Nanobody replacements against phosphoribosyl-AMP cyclohydrolase

The target is bacterial phosphoribosyl-AMP cyclohydrolase.

Target sequence: MDEQRDTTDRFLPRFDAAGLVTAIVVDADTQALLMVAHMNADAIEATRATGQAHFWSRSRSALWRKGETSGNGLTLVEMRVDCDQDALLLRVKPAGPACHTGRRSCFYRRVEADGGLTFLADDAQG

Starting binder, a nanobody, with both chains numbered sequentially: QVQLQESGGGLVQAGGSLRLSCAASGNTFSISSMGWYRQAPGKEREFVAAIFSSGYIDYADSVKGRFTISRDNAKNTVYLQMNSLKPEDTAVYYCASNALTYWGQGTQVTVSS

A model of the two together, with the target as the first chain:
Amino acid sequence: MDEQRDTTDRFLPRFDAAGLVTAIVVDADTQALLMVAHMNADAIEATRATGQAHFWSRSRSALWRKGETSGNGLTLVEMRVDCDQDALLLRVKPAGPACHTGRRSCFYRRVEADGGLTFLADDAQG
Amino acid sequence: QVQLQESGGGLVQAGGSLRLSCAASGNTFSISSMGWYRQAPGKEREFVAAIFSSGYIDYADSVKGRFTISRDNAKNTVYLQMNSLKPEDTAVYYCASNALTYWGQGTQVTVSS
Repeated sequence: MDEQRDTTDRFLPRFDAAGLVTAIVVDADTQALLMVAHMNADAIEATRATGQAHFWSRSRSALWRKGETSGNGLTLVEMRVDCDQDALLLRVKPAGPACHTGRRSCFYRRVEADGGLTFLADDAQG
Repeated sequence: QVQLQESGGGLVQAGGSLRLSCAASGNTFSISSMGWYRQAPGKEREFVAAIFSSGYIDYADSVKGRFTISRDNAKNTVYLQMNSLKPEDTAVYYCASNALTYWGQGTQVTVSS
């Protein structure tokens, strides 16, 4: 009963072996995909408690608040979970560029048929 | 089930200090976070500060440098030290745990100019 994540109305995140779920972040107004990151249980709780997106940095082994240094934070509008609860959708209001490169989205390049990359115009990013 | 009880509110002049306490009881081993939220009349409830079981602490930008959250795990109590208080800090302050799952009844803080 509690293991049927796709039919329950309970929030039961299914963390991987590293204690993480995938977090997909979209602009709540434009629906542009901004970034993908990882969240552990603490990141989920901190995001819900503060209203600001928090993620787990695997390279630093630490919790971090998006925009903590830059001011380009992501205010949570809504958190959704996928069918088997192993990925989250964060619908957010960005305070500025979501990508550390200064771009609206970290998905600013298209993979071409020859394997090369093409940079996208700002309004086509995400 | 977790029960939360705030204390330490009151009337204070601008520039003054107050220390709020939030004592937790019941199933306290299930507490993953405790935090402070406030609501002024006619406004939405807003985040103030939170401390997580990992030791991570976060503050609202409006209170950084003036407020300090701390925890005494032996007493299952979280404190909010509020310094350099401003009239805009006037609100009912609520303690909450586990990402807004459990709430206290609130304690009034009034900062006069």

Every structure and every verdict on binding below is computed from a modelled interface, not measured in a laboratory.

1. What happens when the small Ala99, in the binder's third CDR loop, becomes a histidine, A99H? The replacement is predicted to diminish binding relative to the parent sequence, which at this first step is the starting binder. The parent sequence therefore stays as it is. Neither version gives a complex the model can place with confidence, so there are no reliable contacts to compare. Histidine is larger than alanine and has a polar ring, but nothing here shows whether either property is responsible.

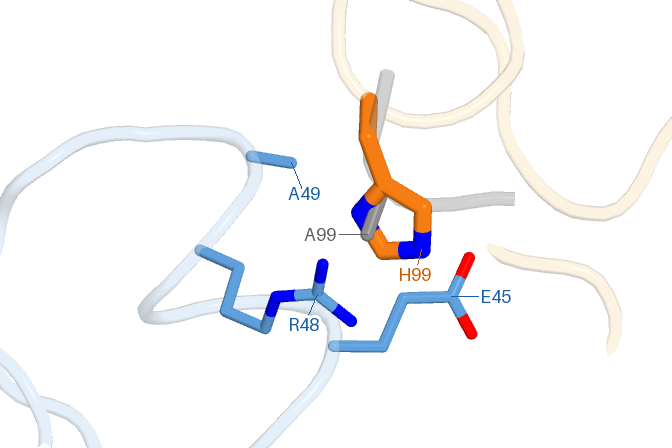
A99H in close-up, with the old side chain gray, the new one orange, and target residues Glu45, Arg48 and Ala49 blue. Here and below, any dashes link polar atoms that lie close in one sampled model; only those that persist from model to model count as bonds in the text.

2. Does a negative charge help in the second CDR loop, where S54D turns the binder's Ser54 into an aspartate? It underperforms in silico, and the parent sequence is kept. The replacement exchanges a small, neutral hydroxyl side chain for an acidic one. Once again the model settles on no trustworthy placement before or after the change, so what either residue does at the interface remains unknown. The contacts leave this result unexplained.

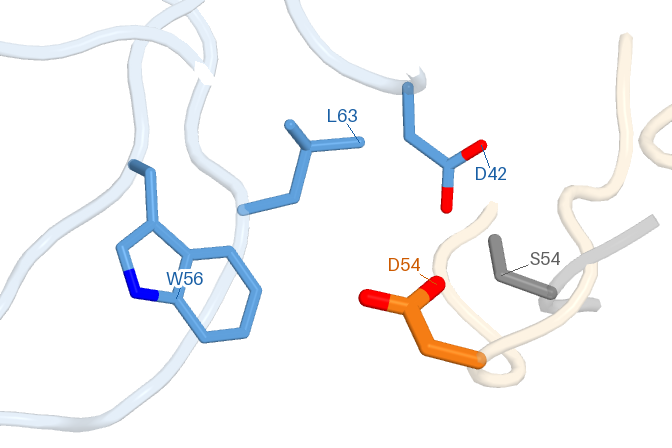
S54D in close-up, with target residues Asp42, Trp56 and Leu63.

3. What do two replacements do together, S32T in the first CDR loop and L100T in the third? The pair is favored by the calculation over the parent sequence, and the double variant becomes the new parent. Before the change, neither position had a dependable contact. Now the binder's Thr32 forms a hydrogen bond with the target's Glu45, while Thr100 only grazes the target's Arg48. A hydroxyl side chain is a reasonable partner for an acidic residue, which may be part of the gain. However, the replacements arrive together, so neither can be given the credit.

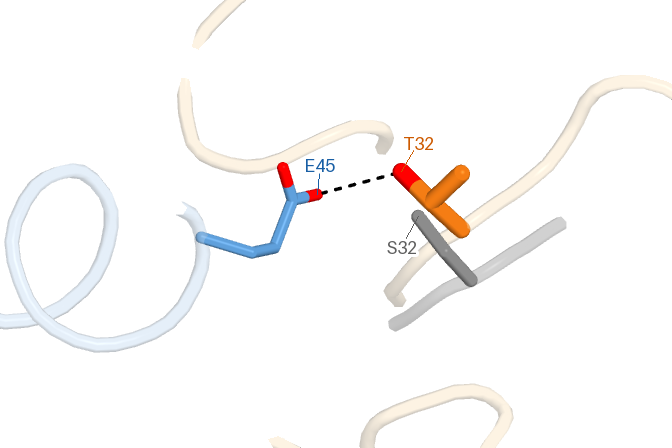
S32T in close-up, with target residue Glu45.

4. Now that position 100 holds a threonine, what does a longer, positively charged side chain do there, as in T100K? It is predicted to boost binding, and the lysine version becomes the parent sequence. Thr100 made only a slight contact with the target's Arg48. Lys100 instead rests against the target's Ala49. The extra length of lysine probably lets it cover more of the surface than threonine could. This step changes one residue alone, so the predicted gain belongs to the lysine.

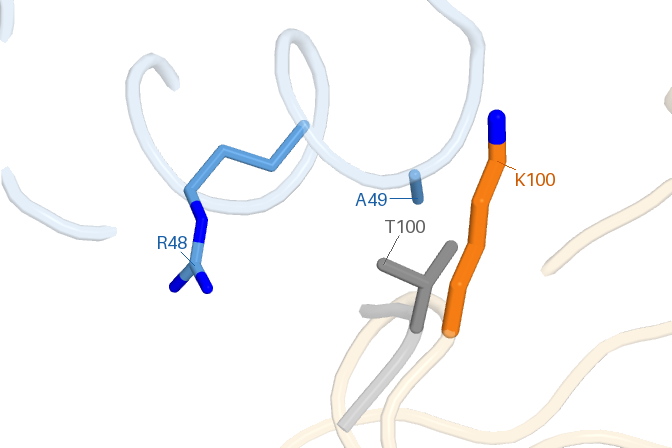
T100K in close-up, with target residues Arg48 and Ala49.

5. Can the acid in the second CDR loop be lengthened by D58E while the third loop takes a greasy residue through K100L? The combination is disfavored by the calculation, so the parent sequence remains. Asp58 had a hydrogen bond to the target's His54; Glu58 pairs with the target's Arg65 in a salt bridge instead. Leu100 has only a faint contact with Arg48, where Lys100 had lain against Ala49. Elsewhere, the binder's Tyr56 loses its hydrogen bond to His54, and its Lys64 loses a salt bridge with the target's Glu68. These losses may outweigh the new salt bridge, but the two replacements cannot be judged separately.

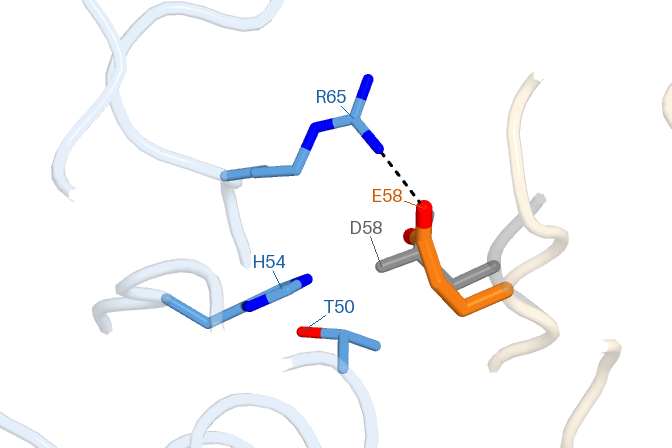
D58E in close-up, with target residues Thr50, His54 and Arg65.

6. How does the parent sequence respond to S54N in the second CDR loop combined with N98I in the third? Binding is predicted to diminish by a large margin, and neither replacement is carried forward. In the parent, Ser54 hydrogen-bonds to the target's Asp42, and Asn98 lightly touches the target's Glu45. With both changes in place, the model no longer offers a confident placement, and both contacts disappear from view. Isoleucine is a water-avoiding side chain beside an acidic residue, a plausible handicap, but this step alone cannot say which replacement does the harm.

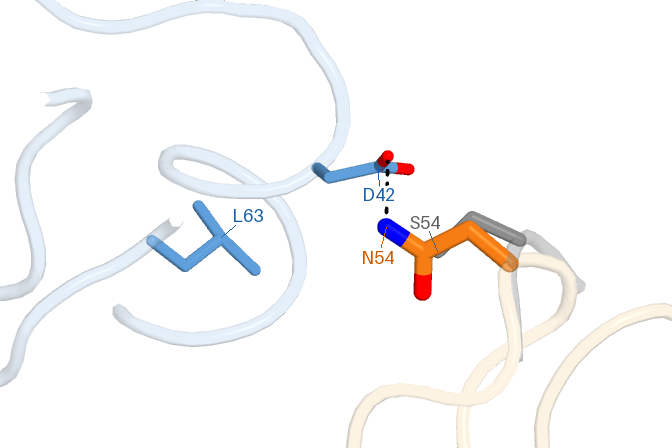
S54N in close-up, with target residues Asp42 and Leu63.

7. What if Asn98 in the third CDR loop is shortened but kept polar, as in N98S? This replacement underperforms in silico, and the parent sequence is retained. Ser98 keeps the same light touch on the target's Glu45 that Asn98 had. The differences lie nearby: the side chain of the binder's Lys100 gains a hydrogen bond to the backbone of the target's Arg48, but Ala99 loses its backbone hydrogen bond to Glu45. The salt bridge between the binder's Lys64 and the target's Glu68 is also missing. The lost contacts may cost more than the new one returns.

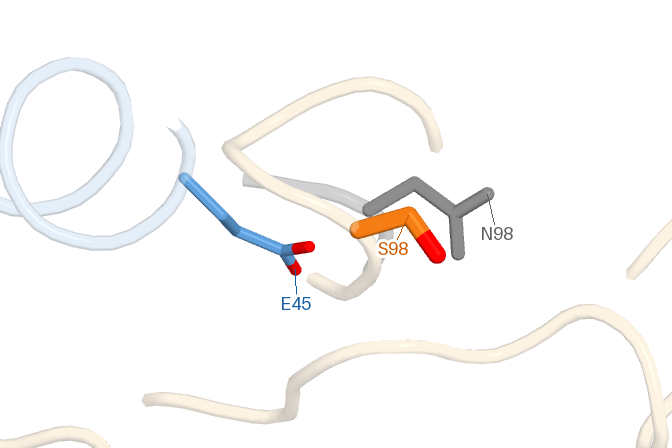
N98S in close-up, with target residue Glu45.

8. Is there room at position 99 of the third CDR loop for a longer, polar side chain, A99Q? The calculation strongly disfavors it, and the alanine stays in the parent sequence. Ala99 uses its own backbone to hydrogen-bond to the target's Glu45, while its small side chain sits against Arg48 and Ala49. With Gln99, no confident placement is left. The likeliest reading is size: glutamine is much bulkier than alanine at a spot where the loop lies close to the target.

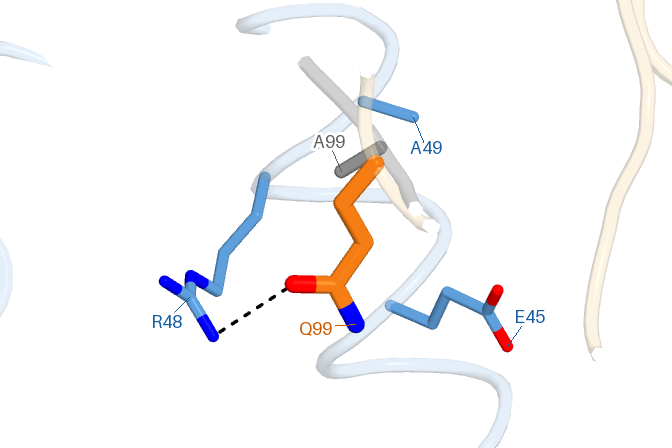
A99Q in close-up, with target residues Glu45, Arg48 and Ala49.

9. Would a larger aromatic ring serve better than Phe52 in the second CDR loop, as F52W proposes? Binding is predicted to drop sharply, so the parent sequence keeps its phenylalanine. Phe52 lies across the target's Glu45, Ala46 and Ala49, a patch on a helix. Trp52 has no contacts that can be trusted, because the model loses its confident placement. Tryptophan is aromatic too, so its greater bulk is a possible reason for the fall.

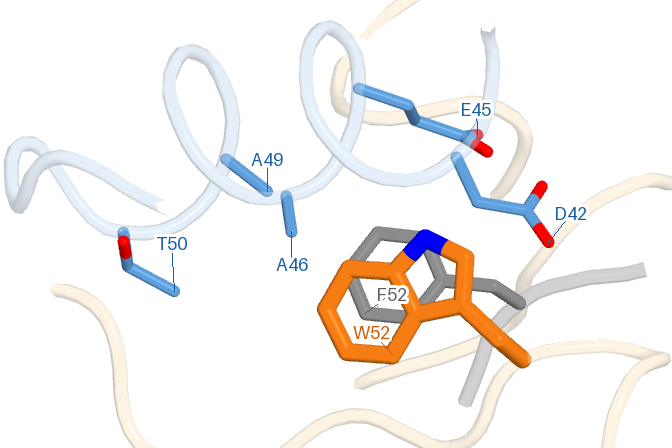
F52W in close-up, with target residues Asp42, Glu45, Ala46, Ala49 and Thr50.

10. What does a longer amide side chain do at position 54 of the second CDR loop, through S54Q? It performs about the same in silico as the parent sequence, which is left unchanged. Ser54 hydrogen-bonds to the target's Asp42. Gln54 also sits against Asp42, but its hydrogen bond now comes from the backbone rather than the side chain. The binder's Ser53 gains a hydrogen bond to Asp42 as well, and Ala99 presses against Glu45. These extra contacts bring no clear predicted advantage, and the model does not show why.

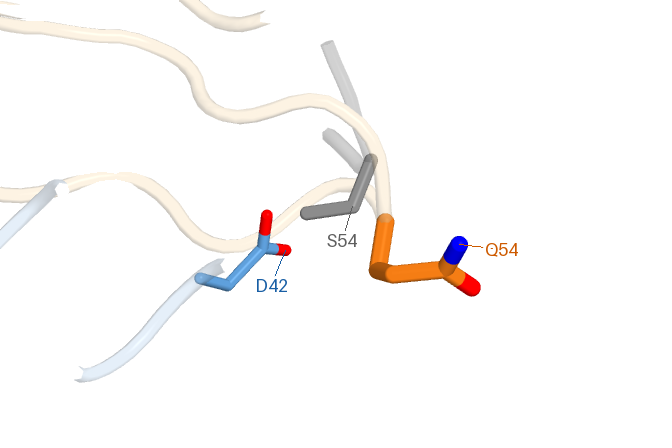
S54Q in close-up, with target residue Asp42.

11. How much does the hydroxyl of Ser33, in the first CDR loop, matter when S33A removes it? The replacement is predicted to diminish binding, and serine remains in the parent sequence. Ser33 both hydrogen-bonds to the target's Glu45 and rests against it. Ala33 still rests there, but it has no polar group in its side chain to keep the hydrogen bond. The backbone hydrogen bond from the binder's Ala99 to Glu45 disappears too. Losing polar contacts to an acidic residue probably explains the lower rank.

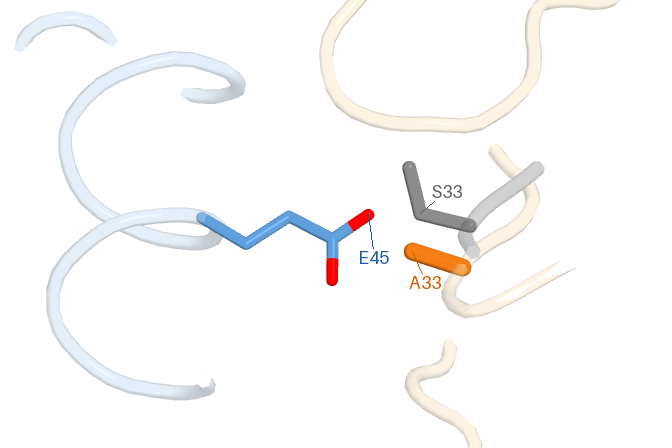
S33A in close-up, with target residue Glu45.

12. What does S54N do in the second CDR loop when it is tried alone, with Asn98 left in place? It outperforms the parent sequence in silico by a wide margin and becomes the new parent. Asn54 keeps the hydrogen bond to the target's Asp42 and also lies against that residue, perhaps because its neutral amide is larger than serine's hydroxyl group. Around it, the binder's Tyr56 now covers Ala46, and Asp58 lies against Thr50 and Arg65. Two contacts are lost: Asp58's hydrogen bond to His54 and Lys64's salt bridge with Glu68. The result also suggests that N98I was the harmful partner in step 6.

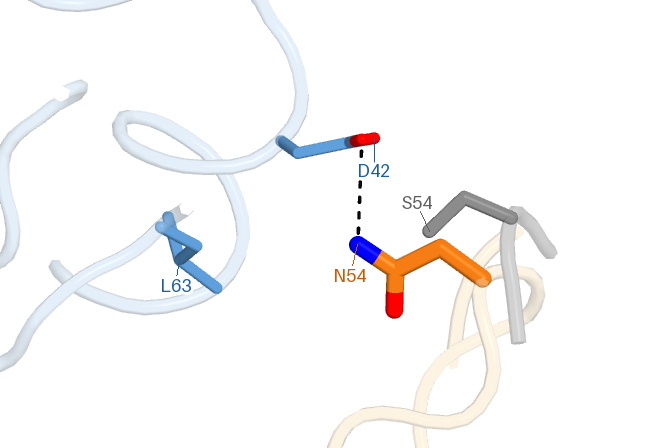
S54N in close-up, with target residues Asp42 and Leu63.

13. Could a branched, water-avoiding side chain work at position 99 of the third CDR loop, as in A99I? It is heavily disfavored by the calculation, and the parent sequence keeps alanine. Ala99 supplies a backbone hydrogen bond to the target's Glu45 and sits against Arg48 and Ala49. The model finds no confident placement for the isoleucine version, so none of those contacts can be counted on. As with glutamine in step 8, added bulk is the simplest explanation, whether the side chain is polar or greasy.

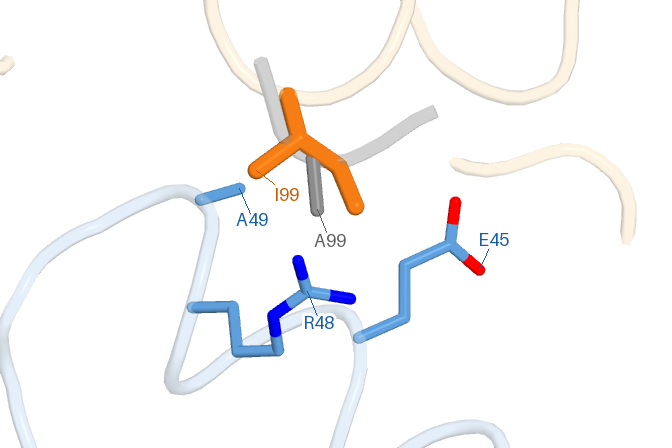
A99I in close-up, with target residues Glu45, Arg48 and Ala49.

14. Can a flexible, greasy side chain stand in for the ring of Phe52 in the second CDR loop, as F52M tests? It underperforms the parent sequence in silico, and phenylalanine is kept. Met52 still lies on the target's Glu45 and Ala46, but it gives up the contact with Ala49 that Phe52 had. Methionine is water-avoiding but has no flat aromatic ring, which may be why it covers this helical patch less completely.

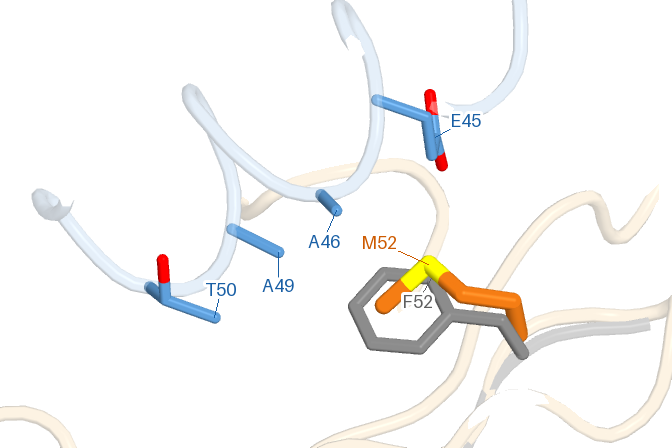
F52M in close-up, with target residues Glu45, Ala46, Ala49 and Thr50.

15. What is left of the second CDR loop's grip if Y56G strips Tyr56 of its side chain? Predicted binding falls steeply, and the parent sequence goes forward unchanged. Tyr56 lies over the target's Ala46, His54 and Leu63 and also hydrogen-bonds to His54. Glycine has no side chain with which to replace any of this, and the model no longer reaches a confident placement. The loss of a large aromatic surface is the likely reason.

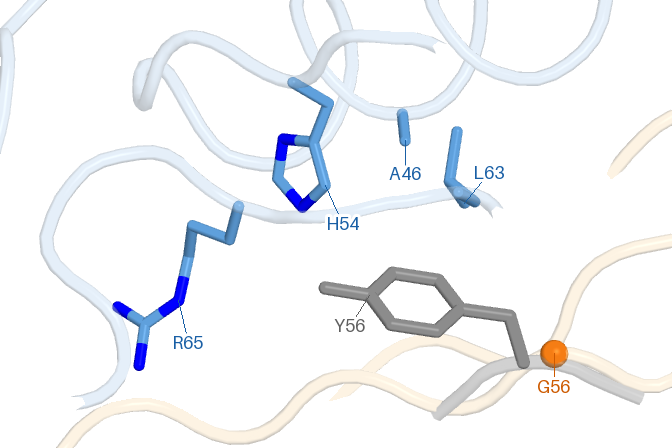
Y56G in close-up, with target residues Ala46, His54, Leu63 and Arg65.

16. If position 56 keeps a long side chain but trades its ring for a positive charge, as in Y56K, does the interface hold? The replacement is strongly disfavored by the calculation, so tyrosine stays in the parent sequence. Lys56 still touches the target's Leu63, but the contacts with Ala46 and His54 are gone. Nearby, the binder's Asp58 loses both its packing and its salt bridge with the target's Arg65, while Ala99 gains a contact with Glu45. Length alone seems a poor substitute for an aromatic ring here.

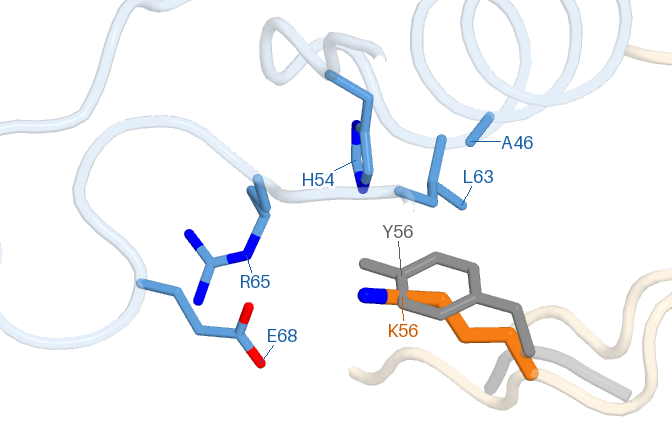
Y56K in close-up, with target residues Ala46, His54, Leu63, Arg65 and Glu68.

17. How does the second CDR loop fare with a small, polar residue at position 52, through F52S? It is predicted to weaken binding greatly, and the parent sequence retains Phe52. That phenylalanine covers the target's Glu45, Ala46 and Ala49, whereas Ser52 belongs to a model without a confident placement. Serine is probably too small and too polar to replace the water-avoiding surface that the ring provides.

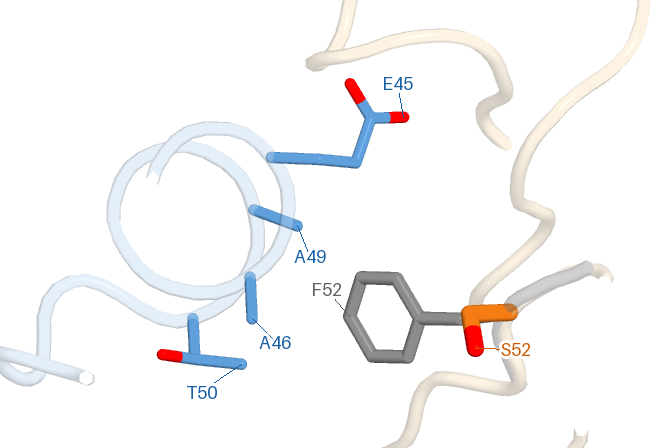
F52S in close-up, the variant laid onto the earlier design's pose, with target residues Glu45, Ala46, Ala49 and Thr50.

18. What about a full aromatic ring at position 99 in the third CDR loop, A99F? It falls far below the parent sequence in silico, and alanine is kept. The parent's Ala99 has its backbone hydrogen bond to the target's Glu45 and its close contacts with Arg48 and Ala49. Phe99 yields no placement the model trusts. An aromatic ring is much larger than alanine's methyl group, so crowding is again the likely problem.

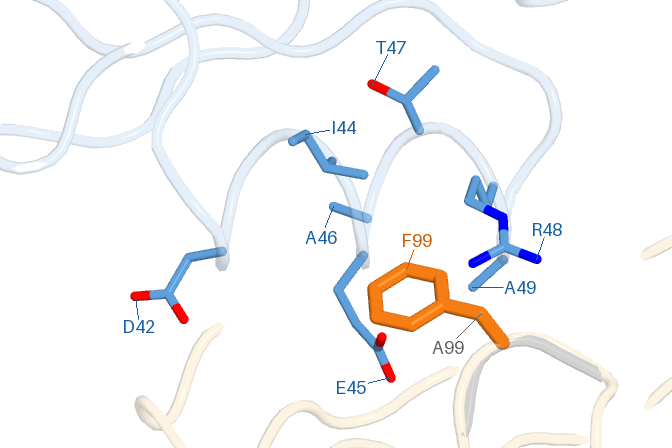
A99F in close-up, the variant laid onto the earlier design's pose, with target residues Asp42, Ile44, Glu45, Ala46, Thr47, Arg48 and Ala49.

19. What follows when T32H in the first CDR loop is paired with Y59K in the second? The pair is predicted to diminish binding severely, and neither replacement enters the parent sequence. Thr32 hydrogen-bonds to the target's Glu45, and Tyr59 has a marginal contact with the target's Arg65. Neither His32 nor Lys59 has a reliable contact, since confidence in the placement is lost. A lysine near Arg65 would bring two positive charges together, which may hurt, but the step does not separate the two changes.

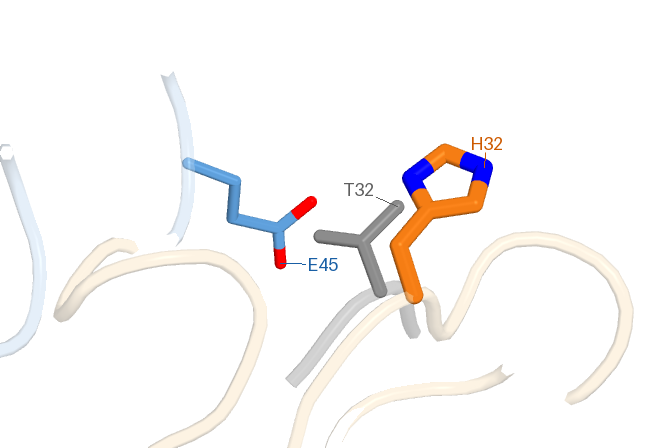
T32H in close-up, with target residue Glu45.

The best design overall is the parent sequence that emerged from step 12. It differs from the starting binder by S32T, S54N and L100K, and it is predicted to bind far better, with moderate confidence in its modelled interface.

Final binder sequence: QVQLQESGGGLVQAGGSLRLSCAASGNTFSITSMGWYRQAPGKEREFVAAIFSNGYIDYADSVKGRFTISRDNAKNTVYLQMNSLKPEDTAVYYCASNAKTYWGQGTQVTVSS

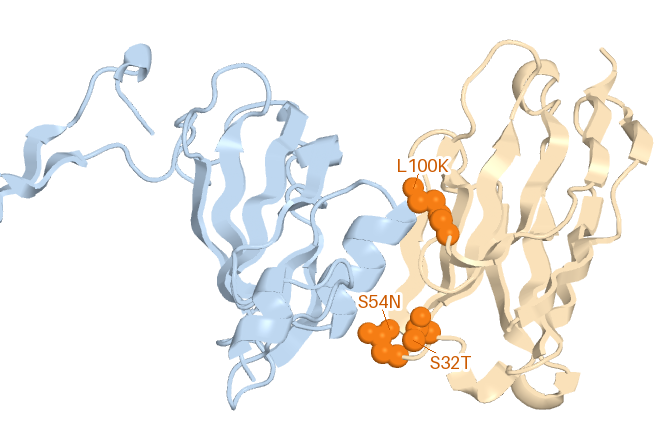
The whole final complex, with the target pale blue, the binder pale orange, and the side chains that differ from the start shown as orange spheres.

What, then, does this target want from a binder? The predictions favor a second CDR loop that supplies most of the contact surface. Position 52 needs phenylalanine over Glu45, Ala46 and Ala49; tryptophan, methionine and serine all do worse. Position 56 needs tyrosine for Ala46, His54 and Leu63, since neither glycine nor lysine replaces it. At position 54, asparagine suits Asp42 best, glutamine merely matches serine, and aspartate ranked lower in the starting binder. Asp58 forms a salt bridge with Arg65 in the final model, but glutamate there was tried only alongside K100L, so its own effect is unknown.

Glu45 calls for small polar partners from the first loop. Ser33 is supported by a direct test, while Thr32 was only ever changed in company. In the third loop, position 99 should stay alanine: histidine, glutamine, isoleucine and phenylalanine all rank lower. Asn98 is better kept than cut to serine. Lysine at position 100 is favored over threonine, although it is not among the main contacts of the final model.

What should be avoided is bulk at position 99, the loss of either aromatic ring in the second loop, and probably more positive charge near Arg65, where the binder's Lys64 already lies close.